Side-chain changes in a nanobody designed against the thioesterase YigI

The target is the medium/long-chain acyl-CoA thioesterase YigI from Pseudomonadota: MTPEETNTLLMKRPFFRFLGFTIVNIEEGHVAAQMPFSESYIGNPVMNYYHGGIIASVMEAVASVAVWQDLRNRSPKPINLTVDYLRPAIAEPLNVRATVLRKGRRMASVEAVSWQAEPEISVAKGLFHFLLA

The starting binder is a nanobody of 123 residues: EVQLVESGGGVVQPGRSLRLSCAASGFTFSFSLMHWVRQAPGKGLEWIGNIYPNGSTYYNPSLKSLVTISRDDSTNTLYLQMNSLRAEDTAIYYCARNGLLVGLKILPEFFSWGKGTLVTVSS

Here is the predicted structure of the unmutated complex.
Amino acid sequence: MTPEETNTLLMKRPFFRFLGFTIVNIEEGHVAAQMPFSESYIGNPVMNYYHGGIIASVMEAVASVAVWQDLRNRSPKPINLTVDYLRPAIAEPLNVRATVLRKGRRMASVEAVSWQAEPEISVAKGLFHFLLA
Amino acid sequence: EVQLVESGGGVVQPGRSLRLSCAASGFTFSFSLMHWVRQAPGKGLEWIGNIYPNGSTYYNPSLKSLVTISRDDSTNTLYLQMNSLRAEDTAIYYCARNGLLVGLKILPEFFSWGKGTLVTVSS
């Protein structure tokens, strides 16, 4: 699927519409996305920083796309996730890249990173495990 | 096939305004992240800005007051409005589909590129 075909299907789901991210690249085992900022994502209104839950949610969503066999069907179910919050995310777009570490018949493990200015300066890193069927 | 065709370039006098267009085909334009990028003679690629499917726009801070990006999803057309043009704005202007940025730095292999349109700002 092209990024645009993927985005068309993702935008049919209310939570993905709320997150508003755009898939910009799909390769074997790799998915990249960019999420424009929204005031509704702010968790610290004094510092104007993203809520950590928003960061984890978009990372999980992009990770799930990396192992989602058919976007018209049920999404991969999260089993667990671990997210390390490394830096505050400011009120700017958030970039996410997911890399499939392992994909078996019933389970997958996906690593995701998020950043804003520099990809080597991560905002967050996470490991996500999904049940596939 | 993805096609991006820029138009509206040419020779303009300093201080004038110019609007560039990019006609898109071969993909669902309304669900694409779109960019404008330029390359001055003998220089590298300079990111101008982008526009998301939801209409949100972001700009290179050095150009923010001089440019406006818009899209018309009904005609699959991307626009760049440039104001108060200067000689240093002489460049080939490209529209680009999707892509990945490192700060303001472009990783060209992640973008689908148009053919470019030349803008020359000269007295």
């Amino acid at each position: 699927m092209t990024p645009e075909e993927t985005n068309t299907l993702l935008m049919k789901r209310p939570f993905f519409r709320f997150l508003g991210f755009t898939i910009v690249n799909i390769e074997e085992g790799h998915v990249a996305a960019q999420m424009p900022f929204s005031e509704s994502y702010i968790g610290n209104p004094v510092m104007n920083y993203y809520h950590g839950g928003i960061i984890a949610s978009v990372m999980e969503a992009v990770a799930s796309v990396a192992v989602w066999q058919d976007l018209r069907n049920r999404s991969p179910k999260p089993i667990n996730l671990t997210v390390d919050y490394l830096r505050p995310a400011i009120a700017e777009p958030l970039n996410v890249r997911a890399t499939v570490l392992r994909k078996g018949r019933r389970m997958a493990s996906v690593e995701a990173v998020s950043w804003q200015a520099e990809p080597e300066i991560s905002v967050a890193k996470g490991l996500f495990h999904f049940l596939l069927a | 096939e993805v096609q991006l065709v820029e138009s509206g370039g040419g020779v303009v006098q300093p201080g004038r305004s110019l609007r560039l267009s990019c006609a898109a085909s071969g993909f669902t334009f309304s669900f694409s992240l779109m960019h404008w990028v330029r390359q001055a003679p003998g220089k590298g690629l300079e990111w101008i800005g982008n526009i998301y499917p939801n209409g949100s726009t972001y700009y290179n801070p050095s150009l923010k007051s001089l440019v406006t990006i818009s899209r018309d999803d009904s005609t699959n057309t991307l626009y760049l409005q440039m104001n108060s043009l200067r000689a240093e704005d002489t460049a080939i202007y490209y529209c680009a589909r999707n892509g990945l940025l490192v700060g303001l730095k472009i990783l060209p292999e992640f973008f689908s590129w148009g053919k470019g349109t030349l803008v020359t700002v000269s007295s």

The site spans a target helix bearing Glu4, Asn7, Thr8 and Met11, strands bearing Thr22, Val24, Gln34 and Trp115, and loops around Pro36, Pro93 and Pro119. All structures and binding outcomes here come from computation, not measurement. Residues are numbered sequentially along each chain, without an antibody scheme. Each step alters the template, meaning the best design so far, and is compared with it.

Step 1. Does the Phe110Gly variant bind the target more tightly than the template?

Prediction: No; binding is far weaker. In the binder's CDR3, Phe110 rests against target Asn25. Glycine removes the ring and adds flexibility, either of which may explain why the variant has no reliable placement on the target.

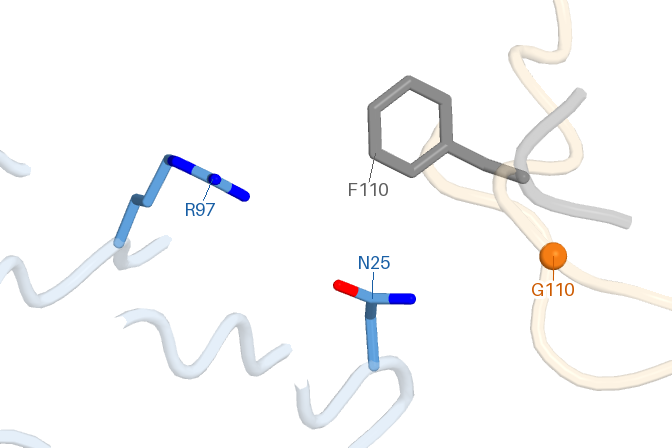
Phe110Gly overlaid on the template's pose, with the old side chain gray, the new residue orange and target Asn25 and Arg97 blue. Here and below, any dashes link polar atoms that lie close in one sampled model; the text goes by what most predictions agree on, which may be fewer bonds.

Step 2. What would you expect Tyr52Lys to do to the strength of binding?

Prediction: Probably weaken it greatly. Tyr52 in CDR2 lies against target Gln34 and Pro36. A flexible, charged lysine is likely a poor substitute for a flat ring there, and no convincing bound arrangement emerges.

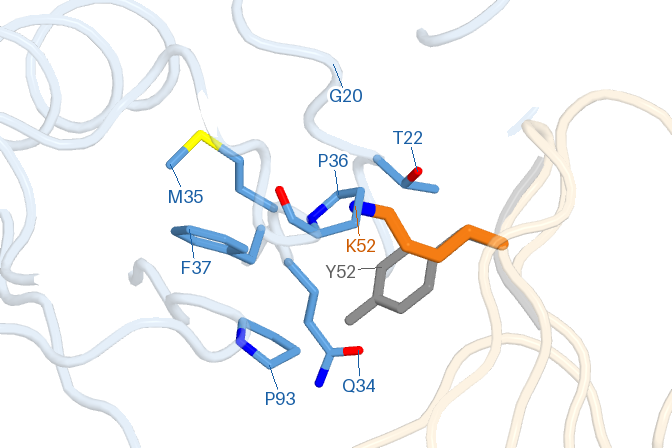
Tyr52Lys overlaid on the template's pose, near target Gln34, Met35, Pro36 and Pro93.

Step 3. Does Arg97Asn impair binding to the target?

Prediction: Yes, severely. The binder's Arg97, in CDR3, forms a salt bridge with target Glu4. Asparagine is short and neutral, so losing that charge pair is a plausible cause, though the variant's own contacts are uncertain.

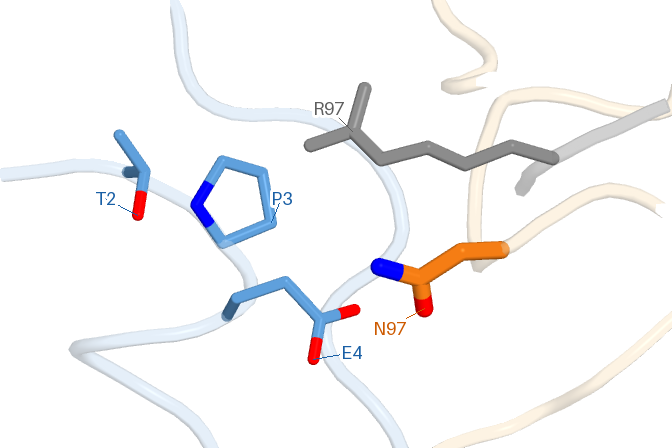
Binder change Arg97Asn beside target Thr2, Pro3 and Glu4.

Step 4. Is Gly99Leu affinity-enhancing, affinity-reducing or neutral?

Prediction: Strongly affinity-reducing. Gly99 in CDR3 only grazes target Val24 and Gln34. With leucine the binder cannot be placed confidently, perhaps because the loop needs glycine's small size or backbone freedom.

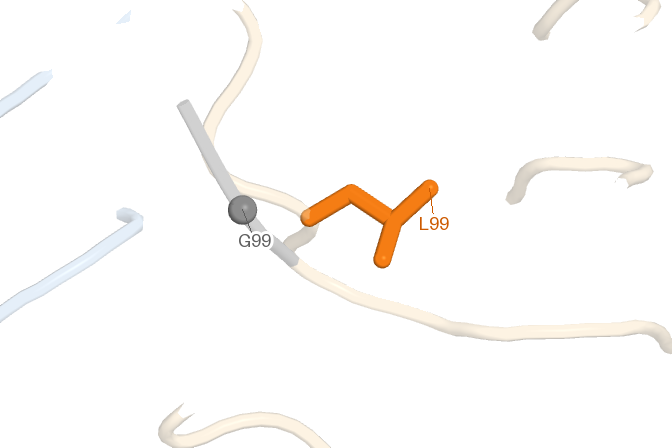
Gly99Leu, with no target residue near enough to be drawn.

Step 5. Does the Phe31Asp variant bind more tightly than the template?

Prediction: No; binding is weaker. Phe31 in CDR1 covers target Glu4, Asn7, Thr8 and Met11, and its backbone hydrogen-bonds to Asn7. The variant's position is uncertain, but aspartate offers less surface and may repel Glu4.

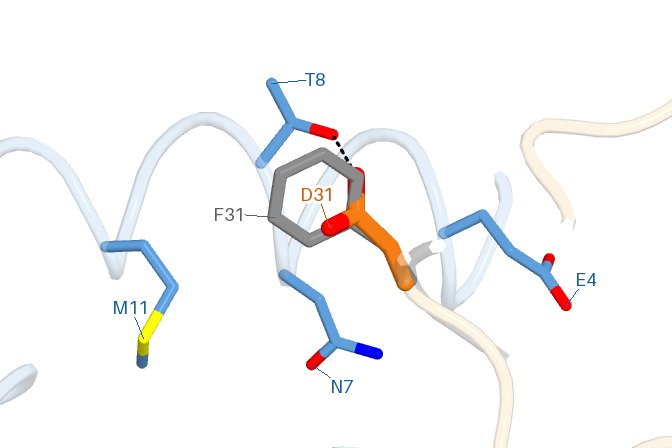
Phe31Asp with target Glu4, Asn7, Thr8 and Met11.

Step 6. What, if anything, should Val102Thr do to binding?

Prediction: Probably strengthen it greatly. At this CDR3 position, valine and threonine both sit against target Pro119, so the contacts do not explain the gain. Swapping a methyl for a hydroxyl may suit the polar backbone of that target loop. Val102Thr joins the template.

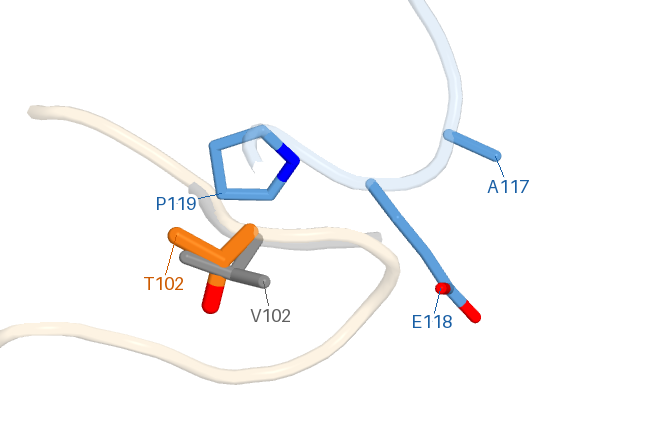
Val102Thr beside target Ala117, Glu118 and Pro119.

Step 7. Does Tyr52Arg + Tyr58Phe impair binding?

Prediction: Yes, badly. Both CDR2 tyrosines touch target Pro36; Tyr52 also meets target Gln34, while Tyr58 meets target Pro93 and hydrogen-bonds to the backbone of target Phe37. The variant trades one ring for a charge and drops the other's hydroxyl, leaving no dependable model of the complex. This step alone cannot divide the blame.

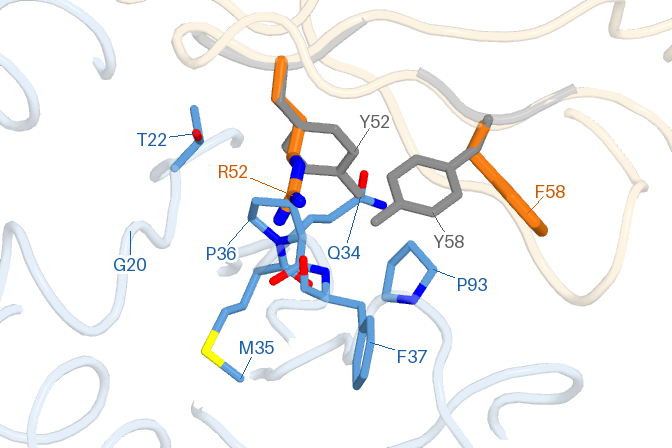
Tyr52Arg + Tyr58Phe overlaid on the template's pose, near target Gln34, Pro36, Phe37 and Pro93.

Step 8. How would you classify Phe31Lys: affinity-enhancing, affinity-reducing or neutral?

Prediction: Affinity-reducing. Lysine keeps the backbone hydrogen bond to target Asn7 and still touches Glu4 and Thr8, but loses the ring's packing against Asn7 and Met11. Binder Thr28 gains contact with Glu4, apparently too little to offset the thinner coverage of the helix.

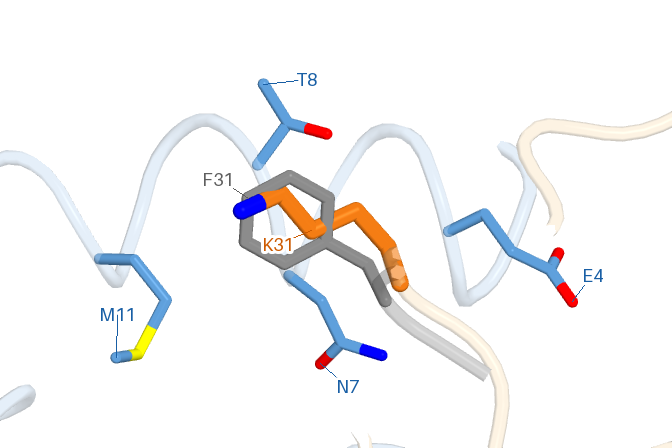
Phe31Lys with target Glu4, Asn7, Thr8 and Met11.

Step 9. Does the Thr28Lys + Tyr52Phe variant bind more tightly than the template?

Prediction: Yes, it binds more tightly. Thr28 in CDR1 hardly reaches target Glu4 and Thr8, whereas lysine lies against Glu4, where its positive charge may help. Phe52 keeps target Gln34 and Pro36 and adds Met35 and Pro93, suggesting a closer fit without the hydroxyl. Neither change is tested alone, and both join the template.

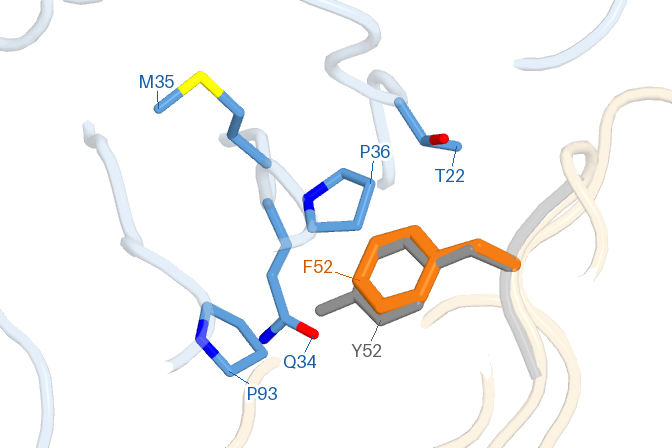
Tyr52Phe among target Thr22, Gln34, Met35, Pro36 and Pro93.

Step 10. What would you expect Asn98Phe to do to binding?

Prediction: Probably weaken it sharply. Asn98 in CDR3 hydrogen-bonds to target Glu4 and touches Val24. A phenyl ring cannot make that bond and may be too bulky for the space; how the variant would sit is unresolved.

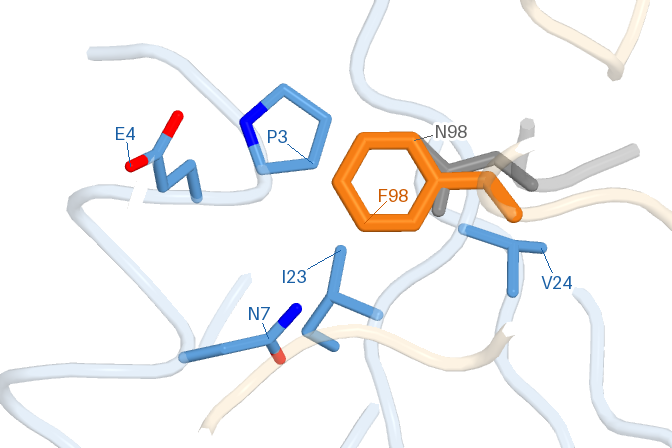
Asn98Phe near target Pro3, Glu4, Asn7, Ile23 and Val24.

Step 11. Does Phe31Gly + Phe52Tyr impair binding?

Prediction: Yes, binding is impaired. Gly31 retains only the backbone hydrogen bond to target Asn7. Tyr52 gains a hydrogen bond to target Gln34 but gives up Met35 and Pro93. Elsewhere, binder Ser32 loses its hydrogen bond to target Glu4, and binder Tyr58 exchanges target Pro36 and Phe37 for Glu92. New contacts from binder Lys28 and Ser56, to target Thr8 and Pro36 respectively, seem not to compensate. Either change could contribute to the decline.

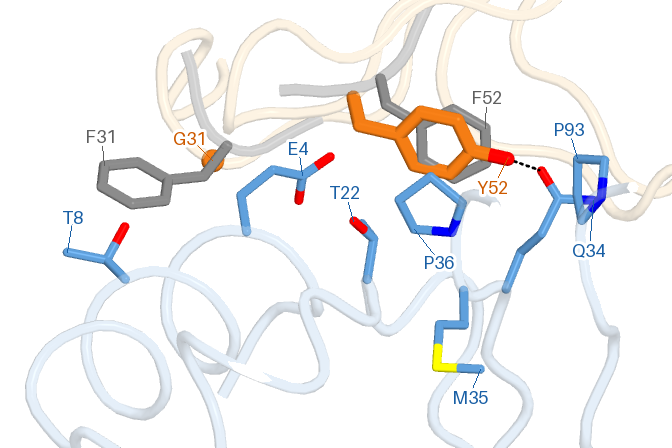
Phe31Gly + Phe52Tyr with target Glu4, Thr8, Gln34, Met35, Pro36 and Pro93.

Step 12. Is Tyr58Phe affinity-enhancing, affinity-reducing or neutral?

Prediction: About neutral. Phe58 loses the hydrogen bond to target Phe37 and the contact with Pro36, but keeps Pro93 and adds Glu92, while binder Ser56 picks up Pro36. The hydroxyl thus looks dispensable, which points toward Tyr52Arg as the trouble in step 7. The template keeps Tyr58.

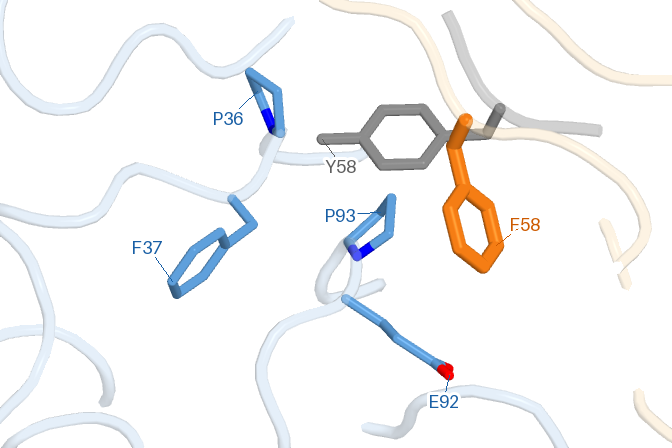
Tyr58Phe beside target Pro36, Phe37, Glu92 and Pro93.

Step 13. Does the Lys28Thr + Phe52Trp variant bind more tightly than the template?

Prediction: No; binding is much weaker. The changes remove the lysine beside target Glu4 and enlarge the ring that fits against target Gln34, Met35, Pro36 and Pro93. No trustworthy arrangement results. Crowding by tryptophan is plausible, but cannot be separated from the loss of lysine.

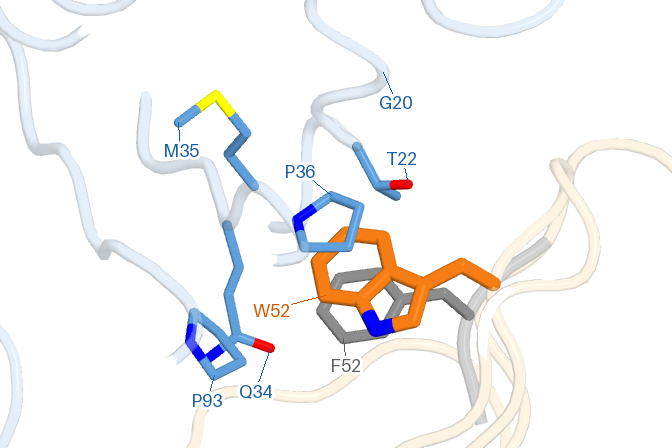
Phe52Trp among target Thr22, Gln34, Met35, Pro36 and Pro93.

Step 14. What effect, if any, should Tyr58Ile have on binding?

Prediction: Probably a large weakening. Isoleucine keeps target Pro93 but loses Pro36 and the hydrogen bond to Phe37. Binder Phe52 trades target Pro93 for Thr22, and binder Ser56 meets Pro36. Since phenylalanine is tolerated without that hydrogen bond, replacing a flat ring with a branched side chain is the likelier problem.

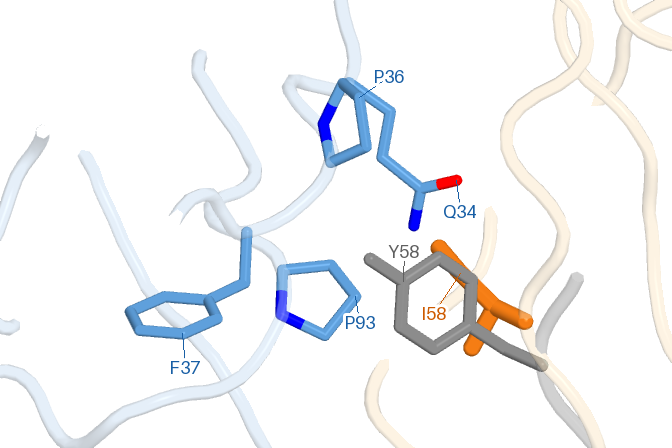
Tyr58Ile with target Gln34, Pro36, Phe37 and Pro93.

Step 15. Does Leu101Thr + Phe110Gly impair binding?

Prediction: No, it improves binding. In CDR3, Leu101 merely brushes target Asn95 and Trp115, whereas Thr101 makes a backbone hydrogen bond to target Gln34. Binder Thr102 gains hydrogen bonds to target Trp115 and the backbones of Gln116 and Ala117, while binder Gly103 loses its backbone bond to Ala117. Phe110 in this template only skims target Asn25 and Arg97, as glycine does Val24 and Asn25, which may be why the ring can go here although its removal is costly in step 1. The credit cannot be split, and both changes are kept.

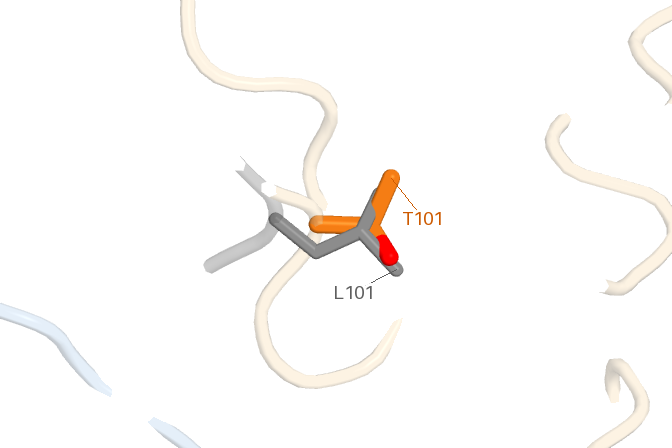
Leu101Thr, with no target residue near enough to be drawn.

The best design of the series carries Thr28Lys + Tyr52Phe + Leu101Thr + Val102Thr + Phe110Gly, has a confidently modelled interface, and is predicted to bind far better than the start: EVQLVESGGGVVQPGRSLRLSCAASGFKFSFSLMHWVRQAPGKGLEWIGNIFPNGSTYYNPSLKSLVTISRDDSTNTLYLQMNSLRAEDTAIYYCARNGLTTGLKILPEGFSWGKGTLVTVSS

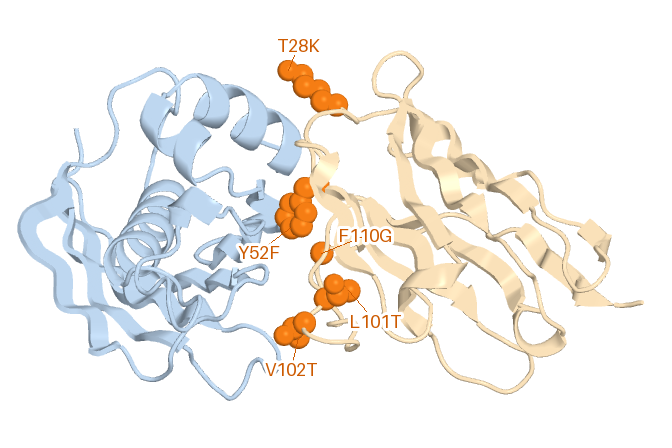
The whole final complex, with the target pale blue, the binder pale orange and side chains that differ from the start as orange spheres.

What does this target want from a binder? At the helix, the predictions favor surrounding target Glu4 with positive charge and hydrogen-bond donors, supplied by binder Arg97, Asn98, Ser32 and Lys28, while binder Phe31 spreads its ring as far as target Met11. Around target Pro36 and Pro93, they favor aromatic rings: phenylalanine at binder position 52, as paired with Lys28, and tyrosine or phenylalanine at 58.

In CDR3 they favor glycine at 99 and threonine at 102, whose final model shows hydrogen bonds to the target from Trp115 to Ala117. Thr101 and Gly110 are supported only as a pair. That model also has binder Leu100 against target Val24, Ala32 and Trp115, and a salt bridge from binder Glu109 to target Arg97, though no step tests either.

The predictions argue against charged residues at binder positions 31 and 52, isoleucine at 58, asparagine at 97 and bulky hydrophobic side chains at 98 or 99. They also caution against tryptophan at 52, tried only with a second change, and against removing Phe110 while it still rests on target Asn25.